Student: The target is a histidine kinase from Pontibacter, possibly just one domain: MDVSQIDLQQLRVKHIFFKTKVRALLYGGTYDEALFSDKSPVTAWLNTTGKQRYAHYPETSELASLHQGLIILAQSLYRQYCSGNIEQAHEMLKDMDQQSERFLVLLSKVEQEVLGNTIAGADAR

The starting binder is a nanobody, numbered sequentially along its chain: QVQLQESGGGLVQPGGSLRLSCAASGSVFDILIMGWYRQVPGKERELVATILSNGDTLFADSARGRFTISRGNAKNTVYLQMNNLKPEDTAVYYCWSLVRSSSGFFTWGQGTQVTVSS

Folding the sequences together gives this model.
């Protein structure tokens, strides 16, 4: 597995972990203030590896904006849950799941574009 | 599908106030989140404030206590009230939205310049 495959797999794992922890909130899981903020591992990856090696793929900007949306949904979902608005919290989890699928689609698109450029770059040498 | 139009930017002295408006049109019932980012030239866009369709709000630390965000009567317009403005608030302010629609994930406005200068 080359460096780009490792990088993008790490982002995928961080995203799935985030999604899993959000869902757990509806079942007594802990609200992790750092994970559910701009300090999240996904945000950290995008601000370091993403900017350093993947900034020329426009999808990375979209992934960053989408993850900001996921953070806001998670925080609001938790507030609704703690206020006793359980049905609304579950509706927000559906919105969260839909945006997570979009995140994974964008990530797969970056993976395919990176693979295509790696092959093209090798041919150019 | 969704178009965003910002207004209300301008030149203001430190300590002054501005109210930015963002009007959404098109498939506005698809909007999940609306909010504001800002960008200083040569730097990345940063979140300022957001409002969800359920009315929940979130502010960046730099905006907390000085800025408020609200929805208009038609619910497809949002306002950013910026008080006690400082030179470091100088930026292009972009309205943005996250939509549920399968075509396109985000809509960005064209931006409105806010300049805070003595």
């Amino acid at each position: 597995m080359d460096v780009s495959q490792i990088d993008l797999q790490q982002l995928r794992v961080k995203h799935i972990f985030f999604k899993t922890k959000v869902r757990a909130l509806l079942y007594g899981g802990t609200y992790d203030e750092a994970l559910f903020s701009d300090k999240s591992p996904v945000t950290a990856w995008l601000n370091t590896t993403g900017k350093q090696r993947y900034a020329h793929y426009p999808e990375t900007s979209e992934l960053a904006s989408l993850h900001q949306g996921l953070i806001i949904l998670a925080q609001s979902l938790y507030r609704q849950y703690c206020s006793g608005n359980i049905e609304q919290a579950h509706e927000m989890l559906k919105d969260m799941d839909q945006q997570s699928e979009r995140f994974l689609v964008l990530l797969s698109k970056v993976e395919q574009e990176v693979l295509g450029n790696t092959i093209a770059g090798a041919d150019a040498r | 599908q969704v178009q965003l139009q910002e207004s209300g930017g301008g030149l203001v002295q430190p300590g002054g106030s501005l109210r930015l408006s963002c009007a959404a049109s098109g498939s506005v019932f698809d909007i999940l989140i609306m909010g504001w980012y800002r960008q200083v030239p040569g730097k990345e866009r940063e979140l300022v404030a957001t409002i969800l369709s359920n009315g929940d709000t979130l502010f960046a630390d730099s905006a907390r206590g000085r800025f408020t965000i609200s929805r208009g009567n038609a619910k497809n317009t949002v306002y950013l009230q910026m008080n006690n403005l400082k030179p470091e608030d100088t930026a292009v302010y972009y309205c943005w939205s996250l939509v549920r629609s399968s075509s396109g994930f985000f809509t960005w406005g064209q931006g409105t310049q806010v300049t805070v200068s003595s």

Where do they meet?

Tutor: On a helical face of the target, where Leu66, Gly69, Ile72 and Leu73 form a nonpolar patch. Ser76, Arg79 and Gln80 lie toward one end, with Asp95, Gln99 and Arg102 on a neighbouring stretch. Every structure here is predicted, and each verdict on binding is computed from it, not measured.

Student: The first round changes the binder's isoleucine 33 to tyrosine, aspartate 56 to glutamate and tryptophan 96 to tyrosine, one in each CDR loop. Ile33 rests on target Gly69 and Ile72, Asp56 bonds to Ser76, Arg79 and Gln80, and Trp96 grazes Ser65.

Tutor: Predicted binding is greatly reduced. The pose shifts: Tyr33 reaches target Leu73, Met92 and Asp95, Tyr96 meets Ile72, and Glu56 keeps only Gln80. Tyr33 may be too bulky, but no mutation is isolated.

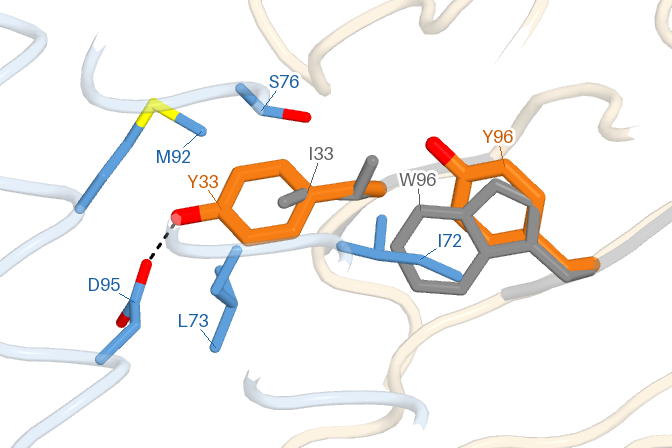
Isoleucine 33 and tryptophan 96 to tyrosine near target Ile72, Leu73 and Asp95, with old side chains gray, new ones orange and target residues blue. The close-ups each come from a single predicted structure, whose polar contacts are dashed; a bond that most other predictions lack is treated as absent in the text.

Student: Back on the starting design, what about leucine 32 to arginine, aspartate 56 to asparagine and leucine 58 to asparagine? Besides Asp56's bonds, this involves Leu32 on target Leu73 and Asp95, and Leu58 on Ile72 and Gln75.

Tutor: Predicted binding is essentially unchanged, though the pose differs. Arg32 pairs with target Asp95 and Asn58 meets Arg79, while Asn56 makes little contact. The new salt bridge may offset the lost one. The starting design stays.

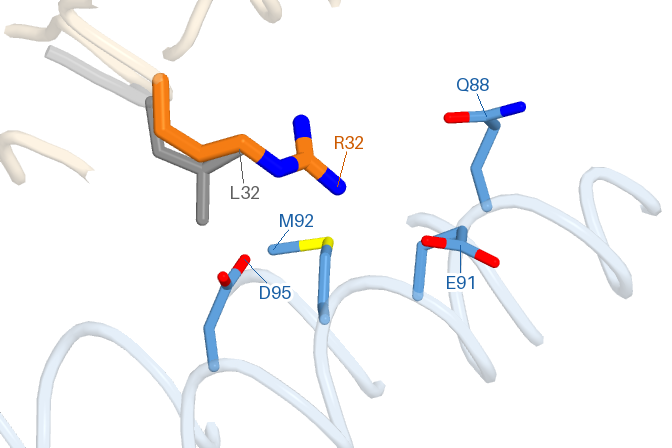
Leucine 32 to arginine, with target Met92 and Asp95.

Student: And leucine 32 to glutamate alone, at that CDR1 contact with target Leu73 and Asp95?

Tutor: It is expected to reduce affinity sharply, and no reliable pose emerges. A carboxylate probably suits neither the target's leucine nor its like-charged aspartate.

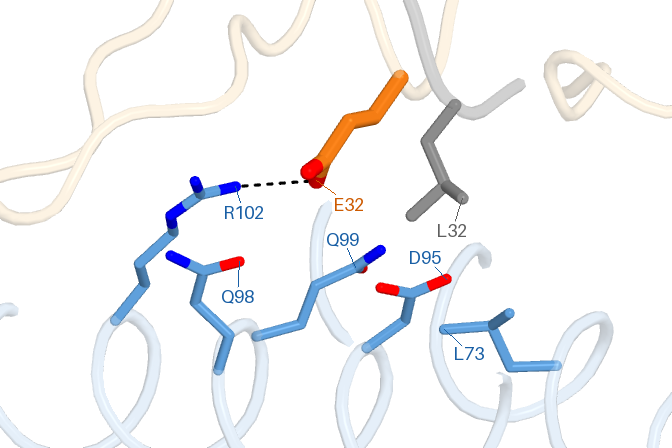
Leucine 32 to glutamate, with target Leu73 and Asp95.

Student: Valine 28 to threonine changes a CDR1 residue with no consistent target contact.

Tutor: Predicted affinity holds level, so valine stays. Thr28 also remains off the interface, although binder Asn54 loses its hydrogen bond to target Ser76.

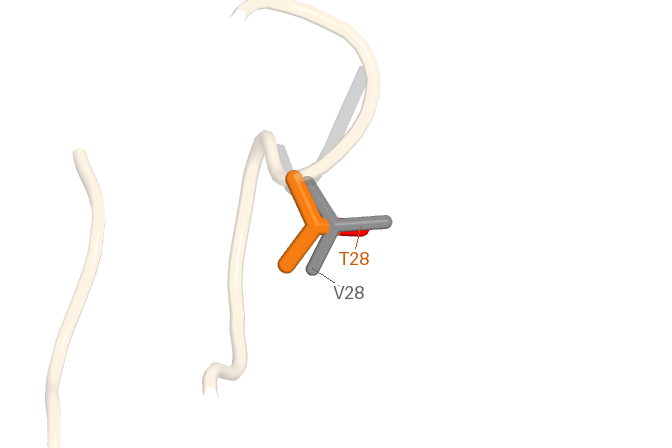
Valine 28 to threonine, with no target residue close enough to draw.

Student: What about leucine 58 to threonine, where CDR2 leans on target Ile72 and Gln75?

Tutor: The modelled interface improves, making this the current lead. Thr58 only brushes those residues and Arg79, while binder Leu98 gains target Gly69. A smaller side chain may let the loops settle better.

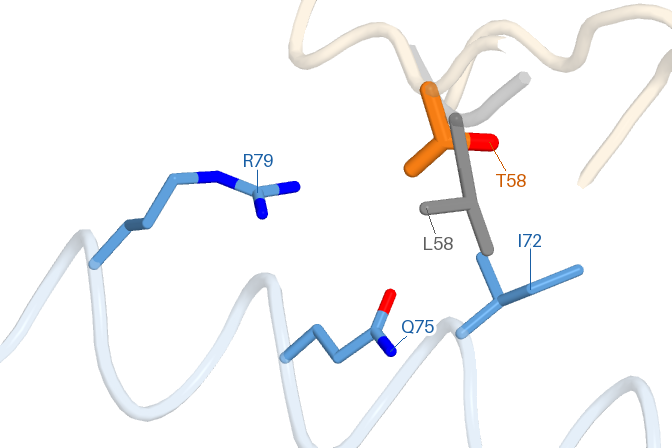
Leucine 58 to threonine, with target Ile72, Gln75 and Arg79.

Student: On that lead comes aspartate 56 to glutamine. Asp56 hydrogen-bonds to target Ser76 and Gln80 and forms a salt bridge with Arg79.

Tutor: This variant is predicted to bind far more weakly. Gln56 retains only the Gln80 bond, the pose moves, and binder Ile33 leaves target Gly69 and Leu73. The charge probably helps anchor this pose.

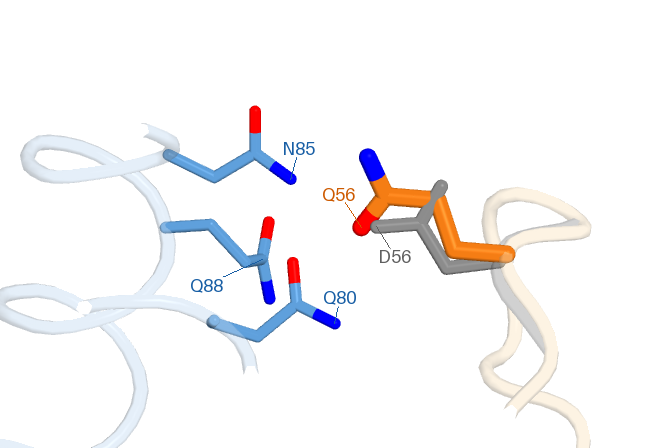
Aspartate 56 to glutamine, with target Gln80, Asn85 and Gln88.

Student: In CDR3, take arginine 100 to leucine, serine 102 to leucine and phenylalanine 106 to arginine. Arg100 pairs with target Asp95, Ser102 skims target Arg102, and Phe106 covers Glu62 and Ser65.

Tutor: Predicted affinity falls steeply, with no dependable pose. Losing a salt bridge and an aromatic contact together could explain it, but the mutations cannot be separated.

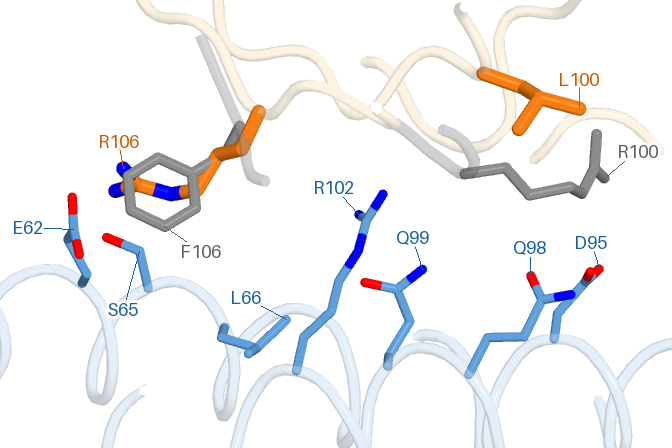
Arginine 100 to leucine and phenylalanine 106 to arginine, with target Glu62, Ser65 and Asp95.

Student: How does aspartate 56 to glutamate fare alone, beside its target partners Ser76, Arg79 and Gln80?

Tutor: Predicted binding is about the same, so aspartate stays. Glu56 loses Gln80 but keeps Ser76 and the Arg79 salt bridge. Since similarly sized glutamine fares poorly, charge seems to matter more than length.

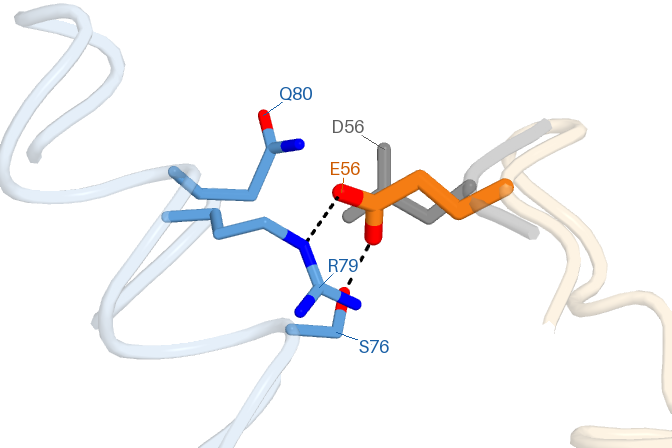
Aspartate 56 to glutamate, with target Ser76, Arg79 and Gln80.

Student: And leucine 52 to threonine? This CDR2 leucine lies against target Ile72.

Tutor: That is expected to enhance affinity, and it joins Thr58 in the current lead. Thr52 makes only light contact with target Ile72 and Ser76, but binder Leu32 regains Leu73 and Asn54 reaches Gln80. Again, less bulk may help neighbours fit.

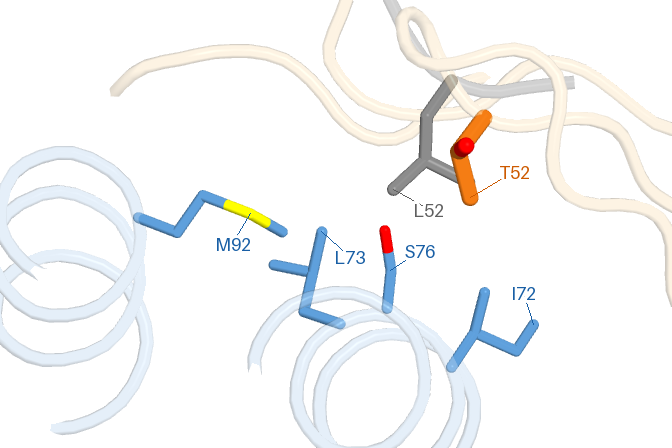
Leucine 52 to threonine, with target Ile72 and Ser76.

Student: Consider leucine 98 to asparagine, serine 101 to histidine and phenylalanine 105 to aspartate. In CDR3, Leu98 contacts target Gly69, Leu73 and Gln99, Ser101 hydrogen-bonds to Gln98, and Phe105 lies on Gln99 and Arg102.

Tutor: The modelled interface deteriorates badly, leaving no trustworthy pose. Making two hydrophobic contacts polar is a plausible cause, though neither is tested separately.

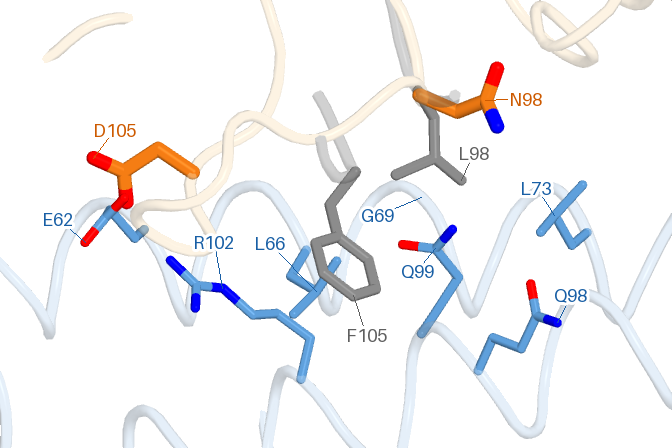
Leucine 98 to asparagine and phenylalanine 105 to aspartate, with target Gly69, Leu73 and Arg102.

Student: What does leucine 98 to phenylalanine do over target Gly69, Leu73 and Gln99?

Tutor: Predicted affinity hardly moves, and the lead keeps leucine. Phe98 preserves those contacts and adds target Leu66. Glycine's lack of a side chain probably leaves room for the ring, but extra contact brings no clear gain.

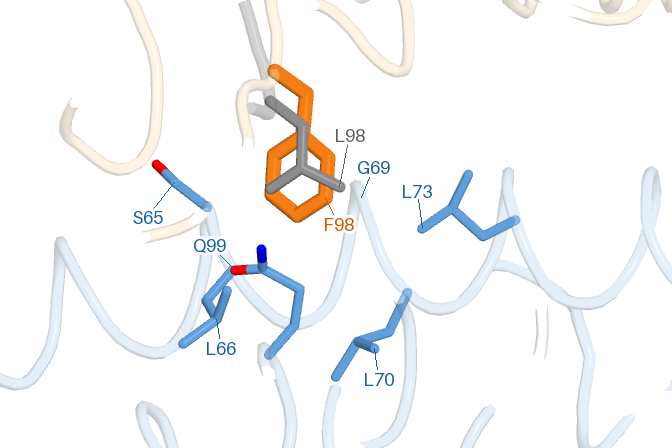
Leucine 98 to phenylalanine, with target Leu66, Gly69 and Leu73.

Student: Another round combines leucine 32 to valine, asparagine 54 to isoleucine and phenylalanine 105 to tryptophan. Leu32 touches target Leu73 and Asp95, Asn54 bonds to Ser76 and touches Gln80, and Phe105 meets Gln99 and Arg102.

Tutor: Predicted binding is much reduced. Val32 loses target Leu73, Ile54 lies against Gln80, Gln88 and Met92 without the Ser76 bond, and Trp105 trades Gln99 for Leu106. The added greasy contacts apparently cannot repay the losses.

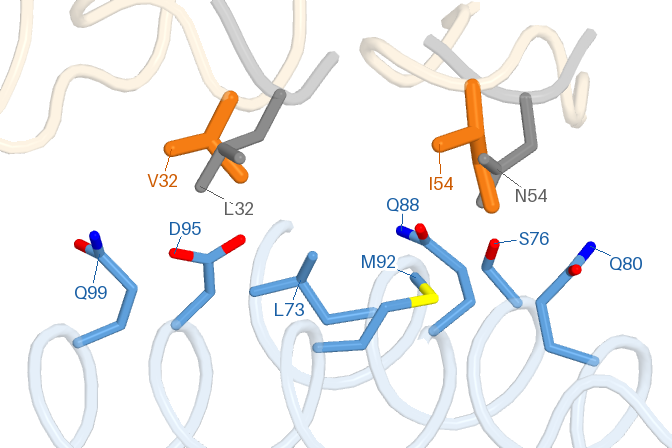
Leucine 32 to valine and asparagine 54 to isoleucine, with target Leu73, Ser76 and Met92.

Student: And glycine 104 to serine, at a CDR3 position with no lasting target contact?

Tutor: Predicted binding is unchanged, so the lead stands. Ser104 just grazes target Arg102, probably too lightly to matter.

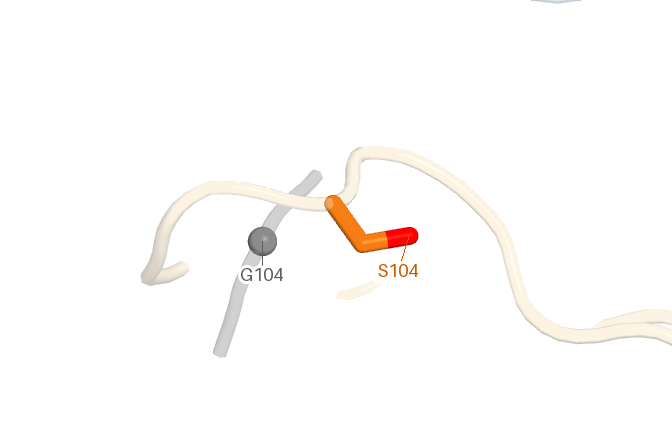
Glycine 104 to serine, with no target residue near enough to show.

Student: Suppose leucine 98 to phenylalanine and glycine 104 to serine accompany phenylalanine 106 to glutamine. Leu98 sits on the target's nonpolar patch, Gly104 is free, and Phe106 touches target Glu62 and Leu66.

Tutor: Predicted affinity rises, and all three enter the current lead. Gln106 hydrogen-bonds to target Ser65, Phe98 reaches Leu66, Ser104 skims Arg102, and binder Phe105 gains Glu62. An amide may suit this polar edge. The other two mutations are neutral individually, but glutamine is never tested alone, so the gain may need the combination.

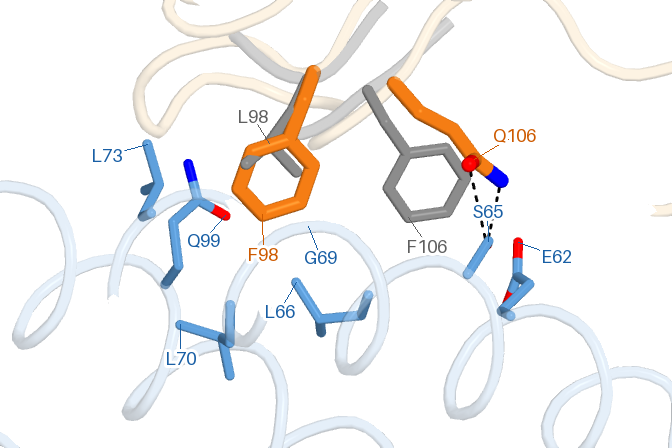
Leucine 98 to phenylalanine and phenylalanine 106 to glutamine, with target Glu62, Ser65 and Leu66.

Student: From there, what about phenylalanine 98 to valine, arginine 100 to asparagine and serine 101 to aspartate? Phe98 spans target Leu66, Gly69, Leu73 and Gln99, Arg100 pairs with Asp95, and Ser101 brushes Gln98 and Arg102.

Tutor: The modelled interface is comparable, and the lead is kept. Val98 retains only target Gln99 and Asp101 has no stable partner, but Asn100 hydrogen-bonds to Gln99 and the Asp95 backbone. Those bonds may compensate, so the salt bridge looks replaceable.

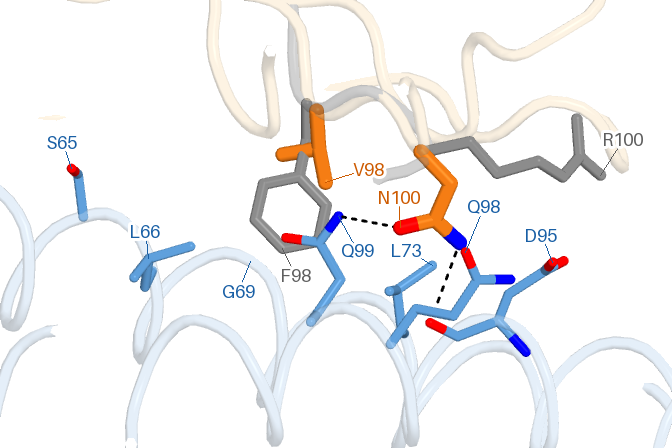
Phenylalanine 98 to valine and arginine 100 to asparagine, with target Leu73, Asp95 and Gln99.

Student: Take isoleucine 33 to leucine, threonine 57 to aspartate and serine 102 to tyrosine. Ile33 covers target Gly69, Ile72 and Leu73, while Thr57 and Ser102 make backbone hydrogen bonds to target Arg79 and Arg102, respectively.

Tutor: This design is predicted to bind more weakly. All three positions keep their contacts, so these don't explain the drop. Nearby, binder Leu32 loses target Leu73 and Trp96 loses Ile72, perhaps reflecting a poorer fit.

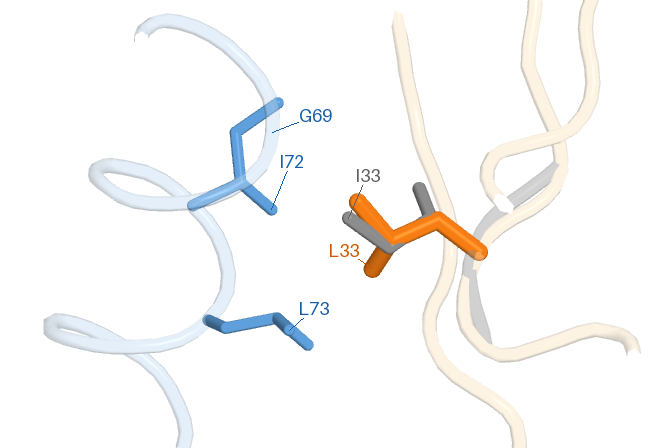
Isoleucine 33 to leucine, with target Gly69, Ile72 and Leu73.

Student: And serine 101 to arginine, where CDR3 lightly touches target Gln98 and Arg102?

Tutor: Predicted affinity stays level, and serine remains. Arg101 is just as loosely engaged, suggesting that this side chain matters little.

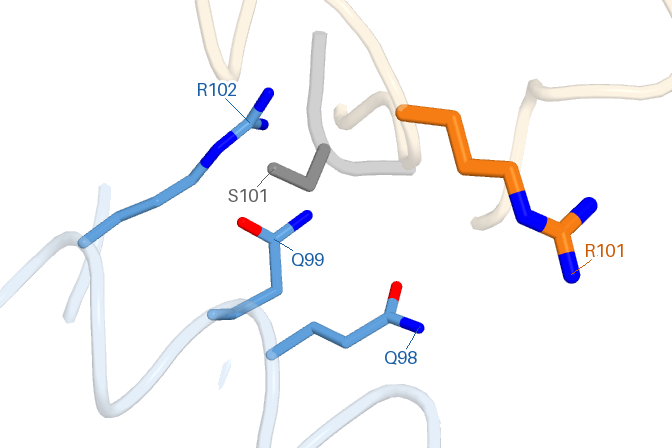
Serine 101 to arginine, with target Gln98 and Arg102.

Student: Which design is best overall?

Tutor: The one carrying Thr52, Thr58, Phe98, Ser104 and Gln106. It has a confidently modelled interface and is predicted to bind far more tightly than the starting nanobody: QVQLQESGGGLVQPGGSLRLSCAASGSVFDILIMGWYRQVPGKERELVATITSNGDTTFADSARGRFTISRGNAKNTVYLQMNNLKPEDTAVYYCWSFVRSSSSFQTWGQGTQVTVSS

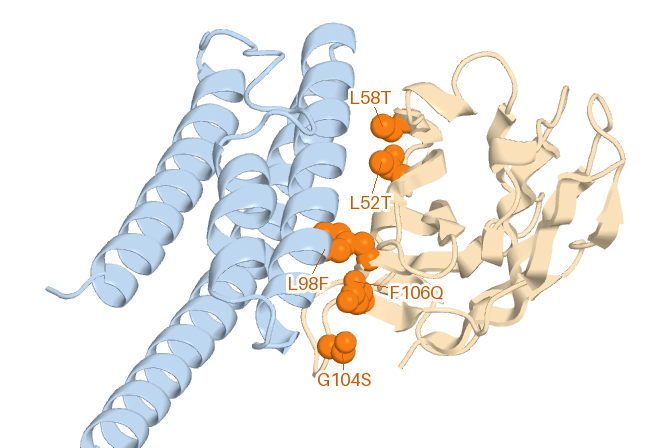
The final complex, with the target pale blue, the binder pale orange and the changed side chains as orange spheres.

Student: So what does this target want?

Tutor: The predictions favor hydrophobic cover for the target's Leu66, Gly69, Ile72 and Leu73, supplied by binder Leu32, Ile33, Trp96 and leucine or phenylalanine at 98. In CDR2, they favor an acidic residue at 56 facing target Ser76 and Arg79, with Asn54 bonding alongside and threonine in place of leucine at 52 and 58.

In CDR3, the preferred design puts Phe105 against target Arg102, a hydrogen-bond donor at 100 near target Asp95 and, with Phe98 and Ser104, a glutamine at 106 toward target Ser65. Binder positions 28, 101 and 104 tolerate the changes tried.

The predictions argue against glutamate at binder position 32, glutamine at 56 and, less certainly, making 98 and 105 polar together. Above all, they favor side chains that let the loops fit, which can mean less contact at the mutated position itself.